Target, a DUF3892 domain-containing protein from Algoriphagus (possibly one domain of it): MTRLRILCCKKFQDSEQKIEITQVGGVNARGEKWAISTKDAVHGIQNGDYEFYIVHEFQELEVLVSEDPEKHLFARGLGYLHNLLEDLPDCP

Starting binder, a 124-residue nanobody: QVQLVESGGGLVQAGDSLRVSCAGSGFDFDSYDLGWFRQAPGKEREFVASITEVGTTYYADSVRGRFTISRDNAESMMYLQMNSLKPEDTAVYYCAARSFPDDDDEGTPKSQYWGQGTQVTVSS

Backbone model:
Amino acid sequence: MTRLRILCCKKFQDSEQKIEITQVGGVNARGEKWAISTKDAVHGIQNGDYEFYIVHEFQELEVLVSEDPEKHLFARGLGYLHNLLEDLPDCP
Amino acid sequence: QVQLVESGGGLVQAGDSLRVSCAGSGFDFDSYDLGWFRQAPGKEREFVASITEVGTTYYADSVRGRFTISRDNAESMMYLQMNSLKPEDTAVYYCAARSFPDDDDEGTPKSQYWGQGTQVTVSS
């Protein structure tokens, strides 16, 4: 199992509905950029191939898969109501 | 030898601005997340602001909109611009640097370093 830090994401917001994370990305320990779709990230988590985290206020927060039928990625911090992945910058 | 050295603290009046600085040496500055913490007498150290290796910033709610963190990787400096200071901002301000290795197959430990702190005092 590979543990990766998410540094950026791609977002889609249809009309006035909630923001959807469509892709996540980062830079691995060898300095190589990586990016994968949310679908592939969910699959990797559920298969035990990957574990993802973000760093929020100097603390690691695990990225989880929602229990909704439409699986999505999220990270929640104490005292925050929104998905903290939404605060990441766009991937180049 | 890793060093983090804060400077720029002092005594100011409520409503004033102040910029504190942190100089880093002895490590690969560009590869670290950087942050500011503060500790008032009799209180626990609390998070103030951080900036990731790619420039993403985070702020505690109590300082959001008033404080701005920045980094200058070419000079190995981090800054905290503090505007609209309040007496409750009075504290010793510490800079911190922390690495977050992505691949733990190598067993690389996380590292975190602290400065000695600089006193900021805001009088009413």
């Amino acid at each position: 199992m590979t543990r990766l830090r998410i540094l950026c994401c791609k977002k889609f917001q249809d009309s006035e509905q909630k923001i959807e994370i469509t892709q996540v990305g980062g830079v691995n320990a060898r300095g190589e950029k990586w990016a994968i779709s949310t679908k592939d990230a969910v699959h990797g988590i559920q298969n035990g191939d990957y574990e993802f985290y973000i760093v929020h206020e100097f603390q690691e927060l695990e990225v989880l898969v929602s229990e909704d039928p439409e699986k999505h990625l999220f990270a929640r911090g104490l005292g925050y109501l929104h998905n903290l992945l939404e605060d990441l910058p766009d991937c180049p | 030898q890793v060093q983090l050295v804060e400077s720029g603290g002092g005594l100011v009046q409520a409503g004033d601005s102040l910029r504190v600085s942190c100089a880093g040496s002895g490590f690969d500055f560009d590869s670290y997340d950087l942050g500011w913490f503060r500790q008032a007498p009799g209180k626990e150290r609390e998070f103030v602001a951080s900036i990731t290796e790619v420039g993403t910033t985070y702020y505690a709610d109590s300082v959001r909109g008033r404080f701005t963190i920045s980094r200058d990787n070419a000079e190995s400096m981090m800054y905290l611009q503090m505007n609209s200071l309040k007496p409750e901002d009075t504290a010793v301000y510490y800079c911190a640097a922390r690495s977050f290795p992505d691949d733990d197959d190598e067993g690389t430990p996380k590292s975190q370093y602290w400065g000695q702190g600089t006193q900021v005092t805001v009088s009413s």

The target site combines strand residues, including Arg5, Leu7, Tyr53, Val55 and Glu60, with loop residues such as Glu57, Phe58 and Pro89. Initially, target Phe58 lies against the binder's Asp33, Phe37, Ser50, Ala96, Arg98 and Phe100, while binder Asp33 and Lys110 form salt bridges with target Arg5 and Glu60, respectively. Numbering is sequential along each chain, rather than following an antibody scheme. All structures and binding outcomes here come from computational prediction, not measurement. Each mutant is built on and compared with the current lead, at first the starting nanobody.

S50Q/F100W/K110H underperforms severely in silico. In the current lead, CDR2 Ser50 rests against target Phe58, while in CDR3, Phe100 covers target Arg5, Val55, Phe58 and Glu60, and Lys110 pairs with Glu60. The mutant cannot be placed reliably. Larger side chains may crowd Phe58, and mostly neutral histidine is a poor partner for glutamate, but these effects cannot be separated.

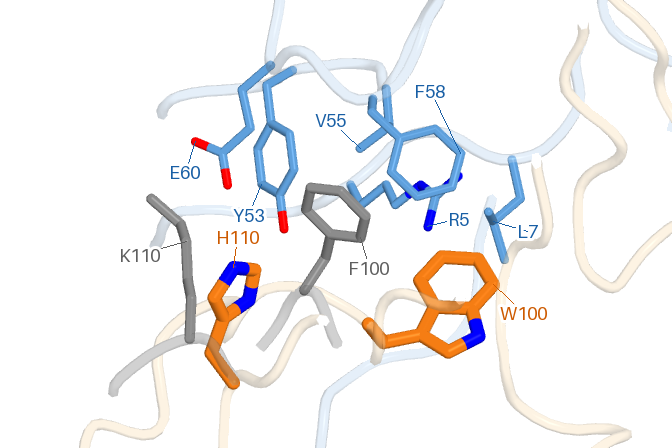
F100W and K110H near target Arg5, Phe58 and Glu60, with old side chains in gray, new ones in orange and target residues in blue. Each close-up shows one of several predicted models, with close polar atoms joined by dashes; a bond that most other predictions lack is treated as absent in the text.

T56V/R98I ranks lower, and its binding mode is uncertain. CDR2 Thr56 originally meets target Pro89, and CDR3 Arg98 both leans on target Phe58 and hydrogen bonds to its backbone. Each replacement removes a polar group, and isoleucine lacks arginine's reach, which may contribute.

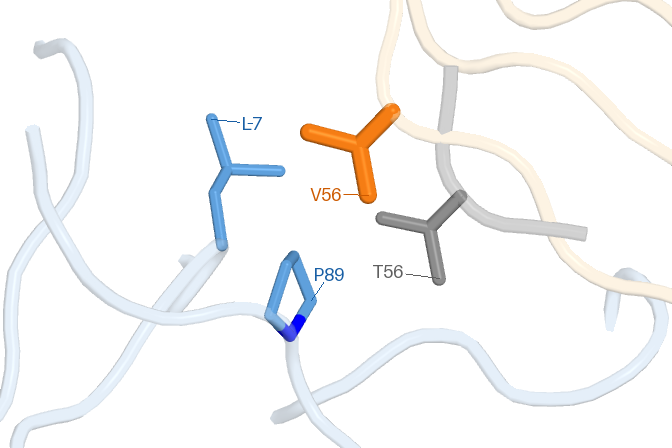
T56V beside target Leu7 and Pro89.

E53F/K110P is predicted to be harmless but brings no gain, so it is not retained. CDR2 Glu53 only grazes target Arg5 and Leu7, whereas phenylalanine settles against Leu7 and Val27. Pro110 gives up the salt bridge to target Glu60, which binder Arg98 takes over. Binder Tyr58 and Arg98 lose their hydrogen bonds to the target backbone, so gains and losses may cancel.

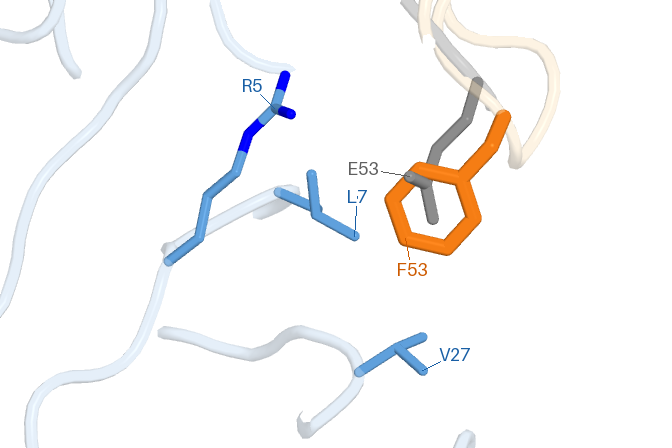
E53F with target Arg5, Leu7 and Val27.

S99Y/D103G/S111T, confined to CDR3, outperforms the starting design in silico and becomes the current lead. Asp103 has only marginal contact with target Arg3, but Gly103 forms a backbone-to-backbone hydrogen bond with it, perhaps helped by glycine's flexibility. Tyr99 newly brushes target Ala29, and position 111 stays off the interface. The advance comes despite binder Lys110 approaching the similarly charged Arg3.

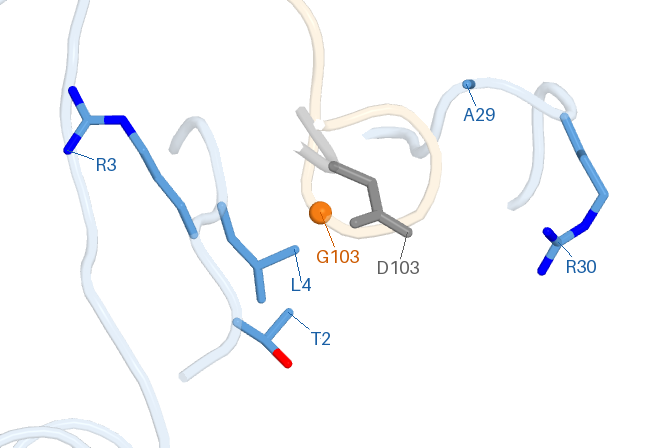
D103G alongside target Thr2, Arg3 and Leu4.

The calculation strongly disfavors G35S/T52V, which yields no dependable complex. CDR1 Gly35 and CDR2 Thr52 have only slight contact with target Phe58 and Arg5, respectively, so lost contacts hardly explain the result. Position 35 may lack room for a side chain, or valine may suit the charged surroundings poorly.

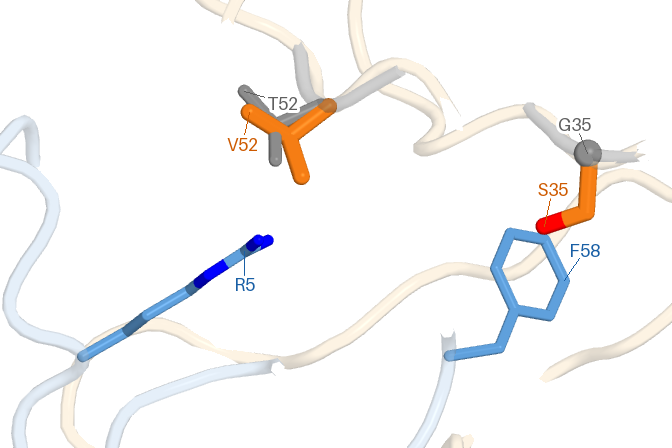
T52V and G35S, overlaid on the earlier design's pose, near target Arg5 and Phe58.

D33S/V54I ranks much lower. CDR1 Asp33 forms a salt bridge with target Arg5, whereas the short, neutral serine only skims Arg5 and Phe58. Binder Phe100 also loses its packing against Arg5. Since CDR2 Ile54 meets target Leu7 just as valine does, the missing charge is the likelier cause.

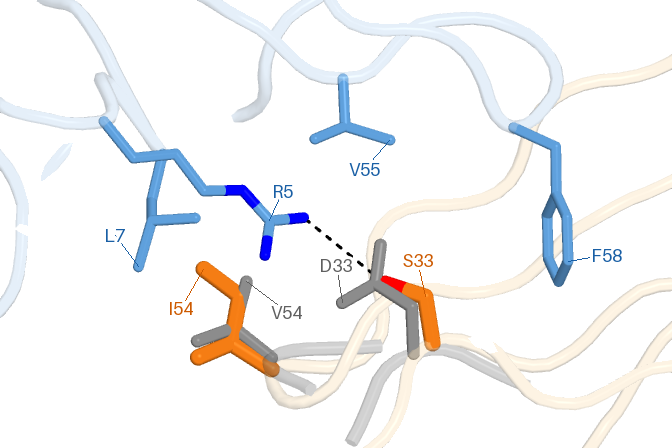
D33S and V54I with target Arg5, Leu7 and Phe58.

P101V/D104E is predicted to be helpful and is carried forward. In CDR3, Val101 loses proline's backbone hydrogen bond to target Tyr53, and Glu104 lies against target Met1 in place of aspartate's salt bridge to Arg30. Binder Phe100 leaves target Arg5. The gains arise elsewhere: binder Asp102 hydrogen bonds to target Tyr53, Arg98 pairs with target Glu60, and framework Phe47 reaches target Phe58. Removing proline's backbone constraint may let the loop settle differently.

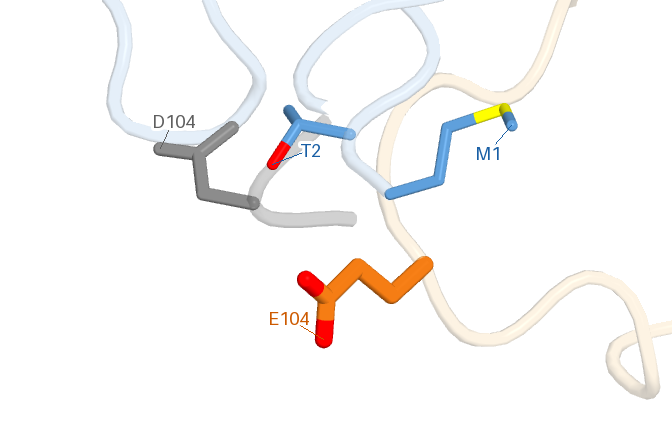
D104E near target Met1 and Thr2, with the old binder overlaid on the new pose.

T52D/E53F ranks higher and becomes the current lead. Binder Glu53, by now salt-bridged to target Arg5, gives way to a ring that covers the hydrophobic Leu7 and Val27. Asp52, like threonine, makes only light contact, but keeps a negative charge near Arg5. Binder Phe100 gains packing against target Arg5 and Phe58 and a backbone hydrogen bond to target Tyr53, while binder Phe47 and Tyr58 lose contacts. E53F brings no net gain alongside K110P, so its value may depend on the neighboring acid or the altered CDR3.

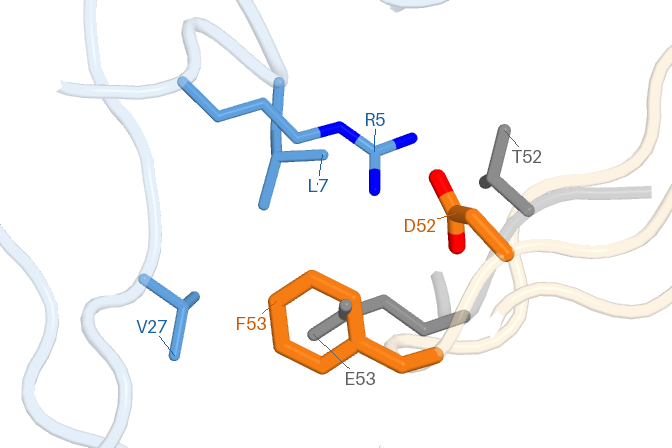
E53F and T52D facing target Arg5, Leu7 and Val27.

The calculation favors V101T/E106D/Q112R, and all three CDR3 changes are kept. Val101 lies against target Asn28 and Ala29; the similarly shaped threonine retains Ala29 and, with a hydroxyl now available, hydrogen bonds to target Tyr53. Arg112 preserves glutamine's packing against target Phe58 and adds a hydrogen bond to its backbone and a salt bridge with Glu60. Position 106 moves from no regular contact to grazing Ala29. As the binder repositions, its Phe47 and Tyr58 recover their contacts, while Phe100 withdraws from target Val55 and from its earlier contacts with Arg5 and Tyr53.

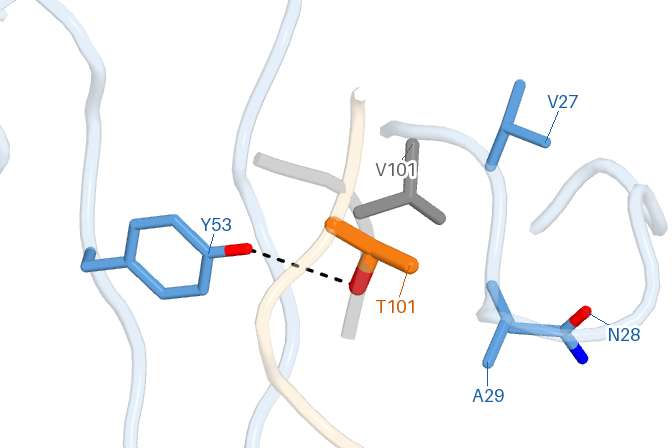
V101T among target Val27, Asn28, Ala29 and Tyr53.

D33E/Y58V is predicted to be very harmful, leaving no trustworthy docking arrangement. CDR2 Tyr58 normally hydrogen bonds to the backbone of target Val55 and lies along His56 and Glu57, roles for which valine lacks both hydroxyl and reach. Glu33 keeps aspartate's charge, but its extra length may misalign the salt bridge to target Arg5. Either change could be responsible.

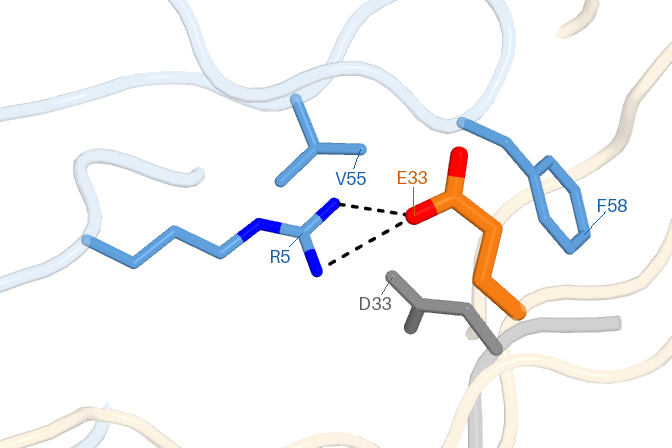
D33E near target Arg5, Val55 and Phe58.

S50G/D106E falls far below the current lead in the ranking. Glycine removes the side chain that meets target Phe58, and Glu106 loses a faint contact with target Ala29. Binder Phe47 also leaves Phe58, and binder Tyr58 loses its hold on target Val55 and Glu57. Ser50 may therefore support the surrounding interface despite its small size.

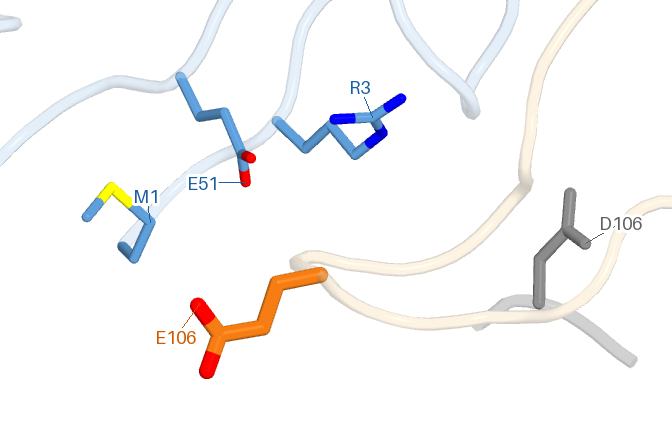
D106E with target Met1, Arg3 and Glu51, the old binder overlaid on the new pose.

R98L/G103D/R112A underperforms by a wide margin in silico. Both binder arginines flank target Phe58 and pair with Glu60, and neither replacement keeps a consistent contact. Asp103 brushes target Arg3, where glycine brushes target Tyr53. The binder moves, and its Phe47, Ser50 and Tyr58 lose contacts. Removing both positive partners of Glu60, along with their packing, is a plausible explanation.

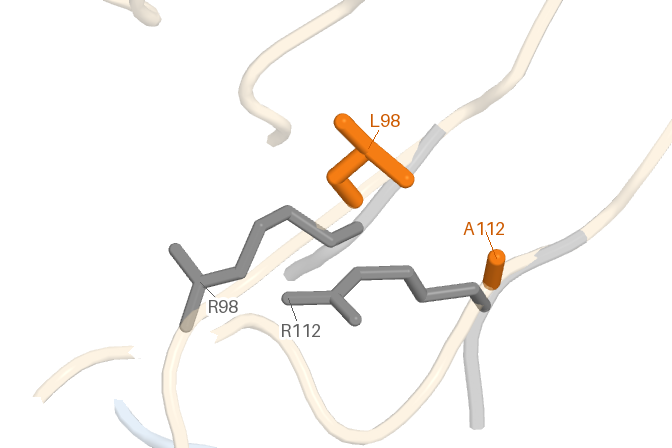
R98L and R112A, with the old binder overlaid on the new pose and no target residue near enough to be drawn.

D33N/F100L is heavily disfavored by the calculation, which finds no convincing placement. Asparagine preserves aspartate's size but cannot form its salt bridge with target Arg5. Leucine replaces a residue that now touches target Ala29 and hydrogen bonds to Arg5 through its backbone. Because that bond needs no aromatic ring, suspicion falls more on the lost charge.

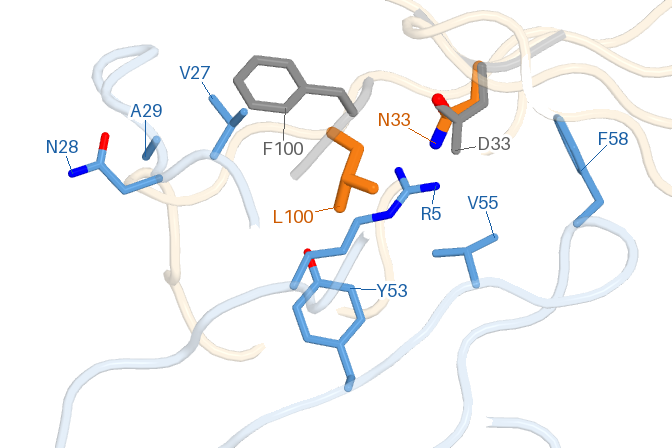
F100L and D33N, overlaid on the earlier design's pose, near target Arg5, Ala29 and Phe58.

F100Y/D106E ranks about level with the current lead and is not adopted. Tyr100 keeps the backbone bond to target Arg5, exchanges packing at Ala29 for Val27, and hydrogen bonds to the backbone of Asn28. Glu106 again sits clear of the target. Binder Gly103 and Glu104 gain hydrogen bonds, but Asp102 loses its salt bridge to target Arg3 and its backbone bond to target Tyr53. Tolerance of D106E here points toward S50G as the cause of the earlier drop.

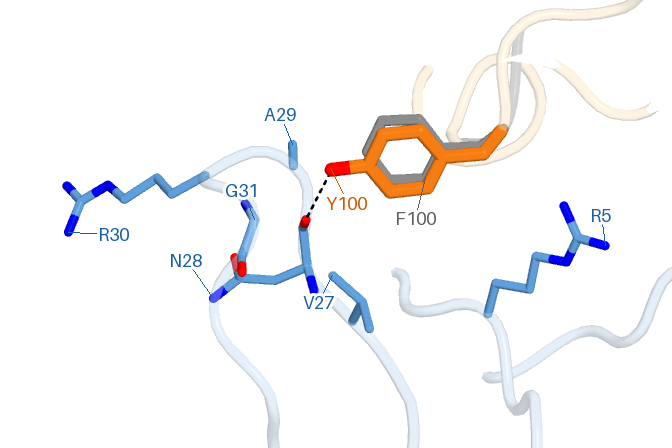
F100Y beside target Arg5, Val27, Asn28 and Ala29.

Y58F/R98L/T111S ranks far lower. Without its hydroxyl, binder residue 58 cannot bond to the backbone of target Val55, and it also leaves His56 and Glu57. Leu98 still reaches target Phe58 but loses Val55 and the Glu60 salt bridge. Position 111 remains out of contact, while binder Phe47, Phe53 and Phe100 each lose an interaction. Hydrophobic bulk alone appears insufficient at one or both of positions 58 and 98.

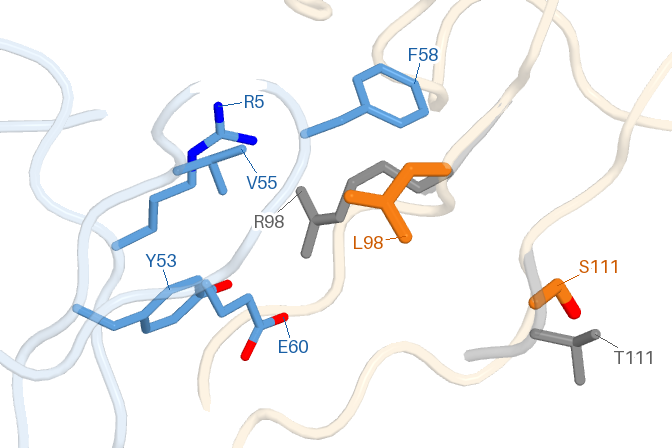
R98L and T111S with target Val55, Phe58 and Glu60.

T56F/F100M is predicted to be harmful. Phe56 turns threonine's light touch on target Pro89 into packing against Cys8 and Pro89, and Met100 preserves phenylalanine's contacts with target Arg5 and Ala29. However, binder Asp52 loses the salt bridge it has by now formed with Arg5, binder Tyr58 loses its bond to target Val55, and binder Phe47 leaves target Phe58. New packing, including binder Val54 against target Val27, apparently fails to compensate.

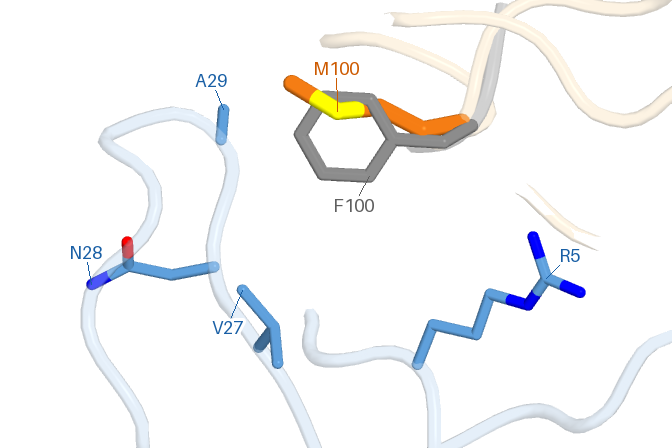
F100M near target Arg5, Val27, Asn28 and Ala29.

L34S/Y59M/R112A underperforms sharply in silico. Ala112 retains only a trace of contact with target Phe58, losing arginine's backbone hydrogen bond and its Glu60 salt bridge. CDR1 Ser34 grazes target Phe58 as leucine does, and CDR2 Met59 loses tyrosine's slight contact with target Glu57. Binder Phe47, Asp52 and Tyr58 also lose interactions. Arg112 is the clearest direct loss, although the other changes could disturb the nanobody's own packing.

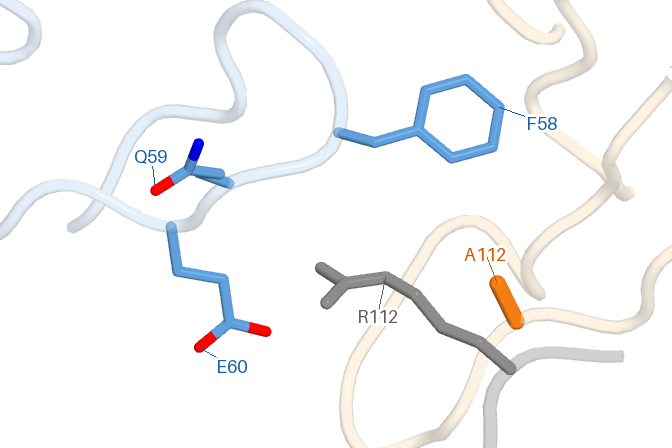
R112A next to target Phe58, Gln59 and Glu60.

The best design overall carries T52D/E53F/S99Y/P101T/D103G/D104E/E106D/S111T/Q112R. It ranks far above the starting nanobody, and its interface is predicted with confidence.

Final sequence: QVQLVESGGGLVQAGDSLRVSCAGSGFDFDSYDLGWFRQAPGKEREFVASIDFVGTTYYADSVRGRFTISRDNAESMMYLQMNSLKPEDTAVYYCAARYFTDGEDDGTPKTRYWGQGTQVTVSS

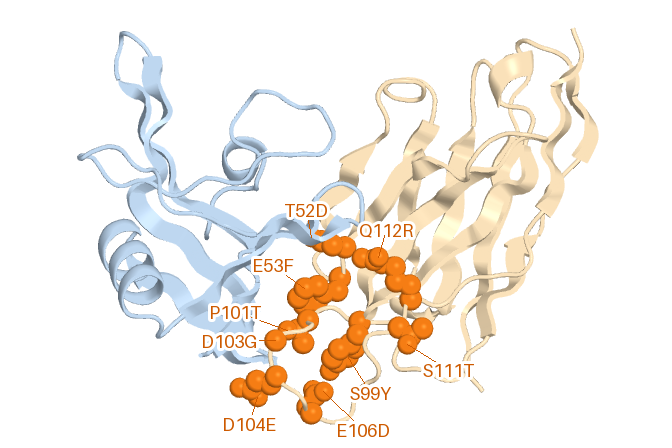
The whole final complex, with the target in pale blue, the binder in pale orange and side chains that differ from the start as orange spheres.

Although no change is tested alone, the predictions favor a binder that surrounds target Phe58 and matches the charges nearby. Binder Phe37, Phe47, Ser50 and Ala96 enclose the ring, with serine preferred to glycine or glutamine at position 50. Arginines at 98 and 112 add packing and pair with target Glu60. Target Arg5 is served by aspartates at binder positions 33 and 52, and the Leu7 and Val27 patch by phenylalanine at 53. Binder position 58 calls for tyrosine, which can hydrogen bond to the backbone of target Val55. In CDR3, Thr101 and Asp102 supply polar partners for target Tyr53, with Asp102 also pairing with target Arg3, while position 100 accepts phenylalanine or tyrosine.

The predictions disfavor mutants that neutralize or lengthen binder Asp33, remove the hydroxyl of binder Tyr58, or replace Arg98 or Arg112 with aliphatic residues. They also caution against adding hydrophobic bulk, as at position 56, when it comes with the loss of these salt bridges and hydrogen bonds.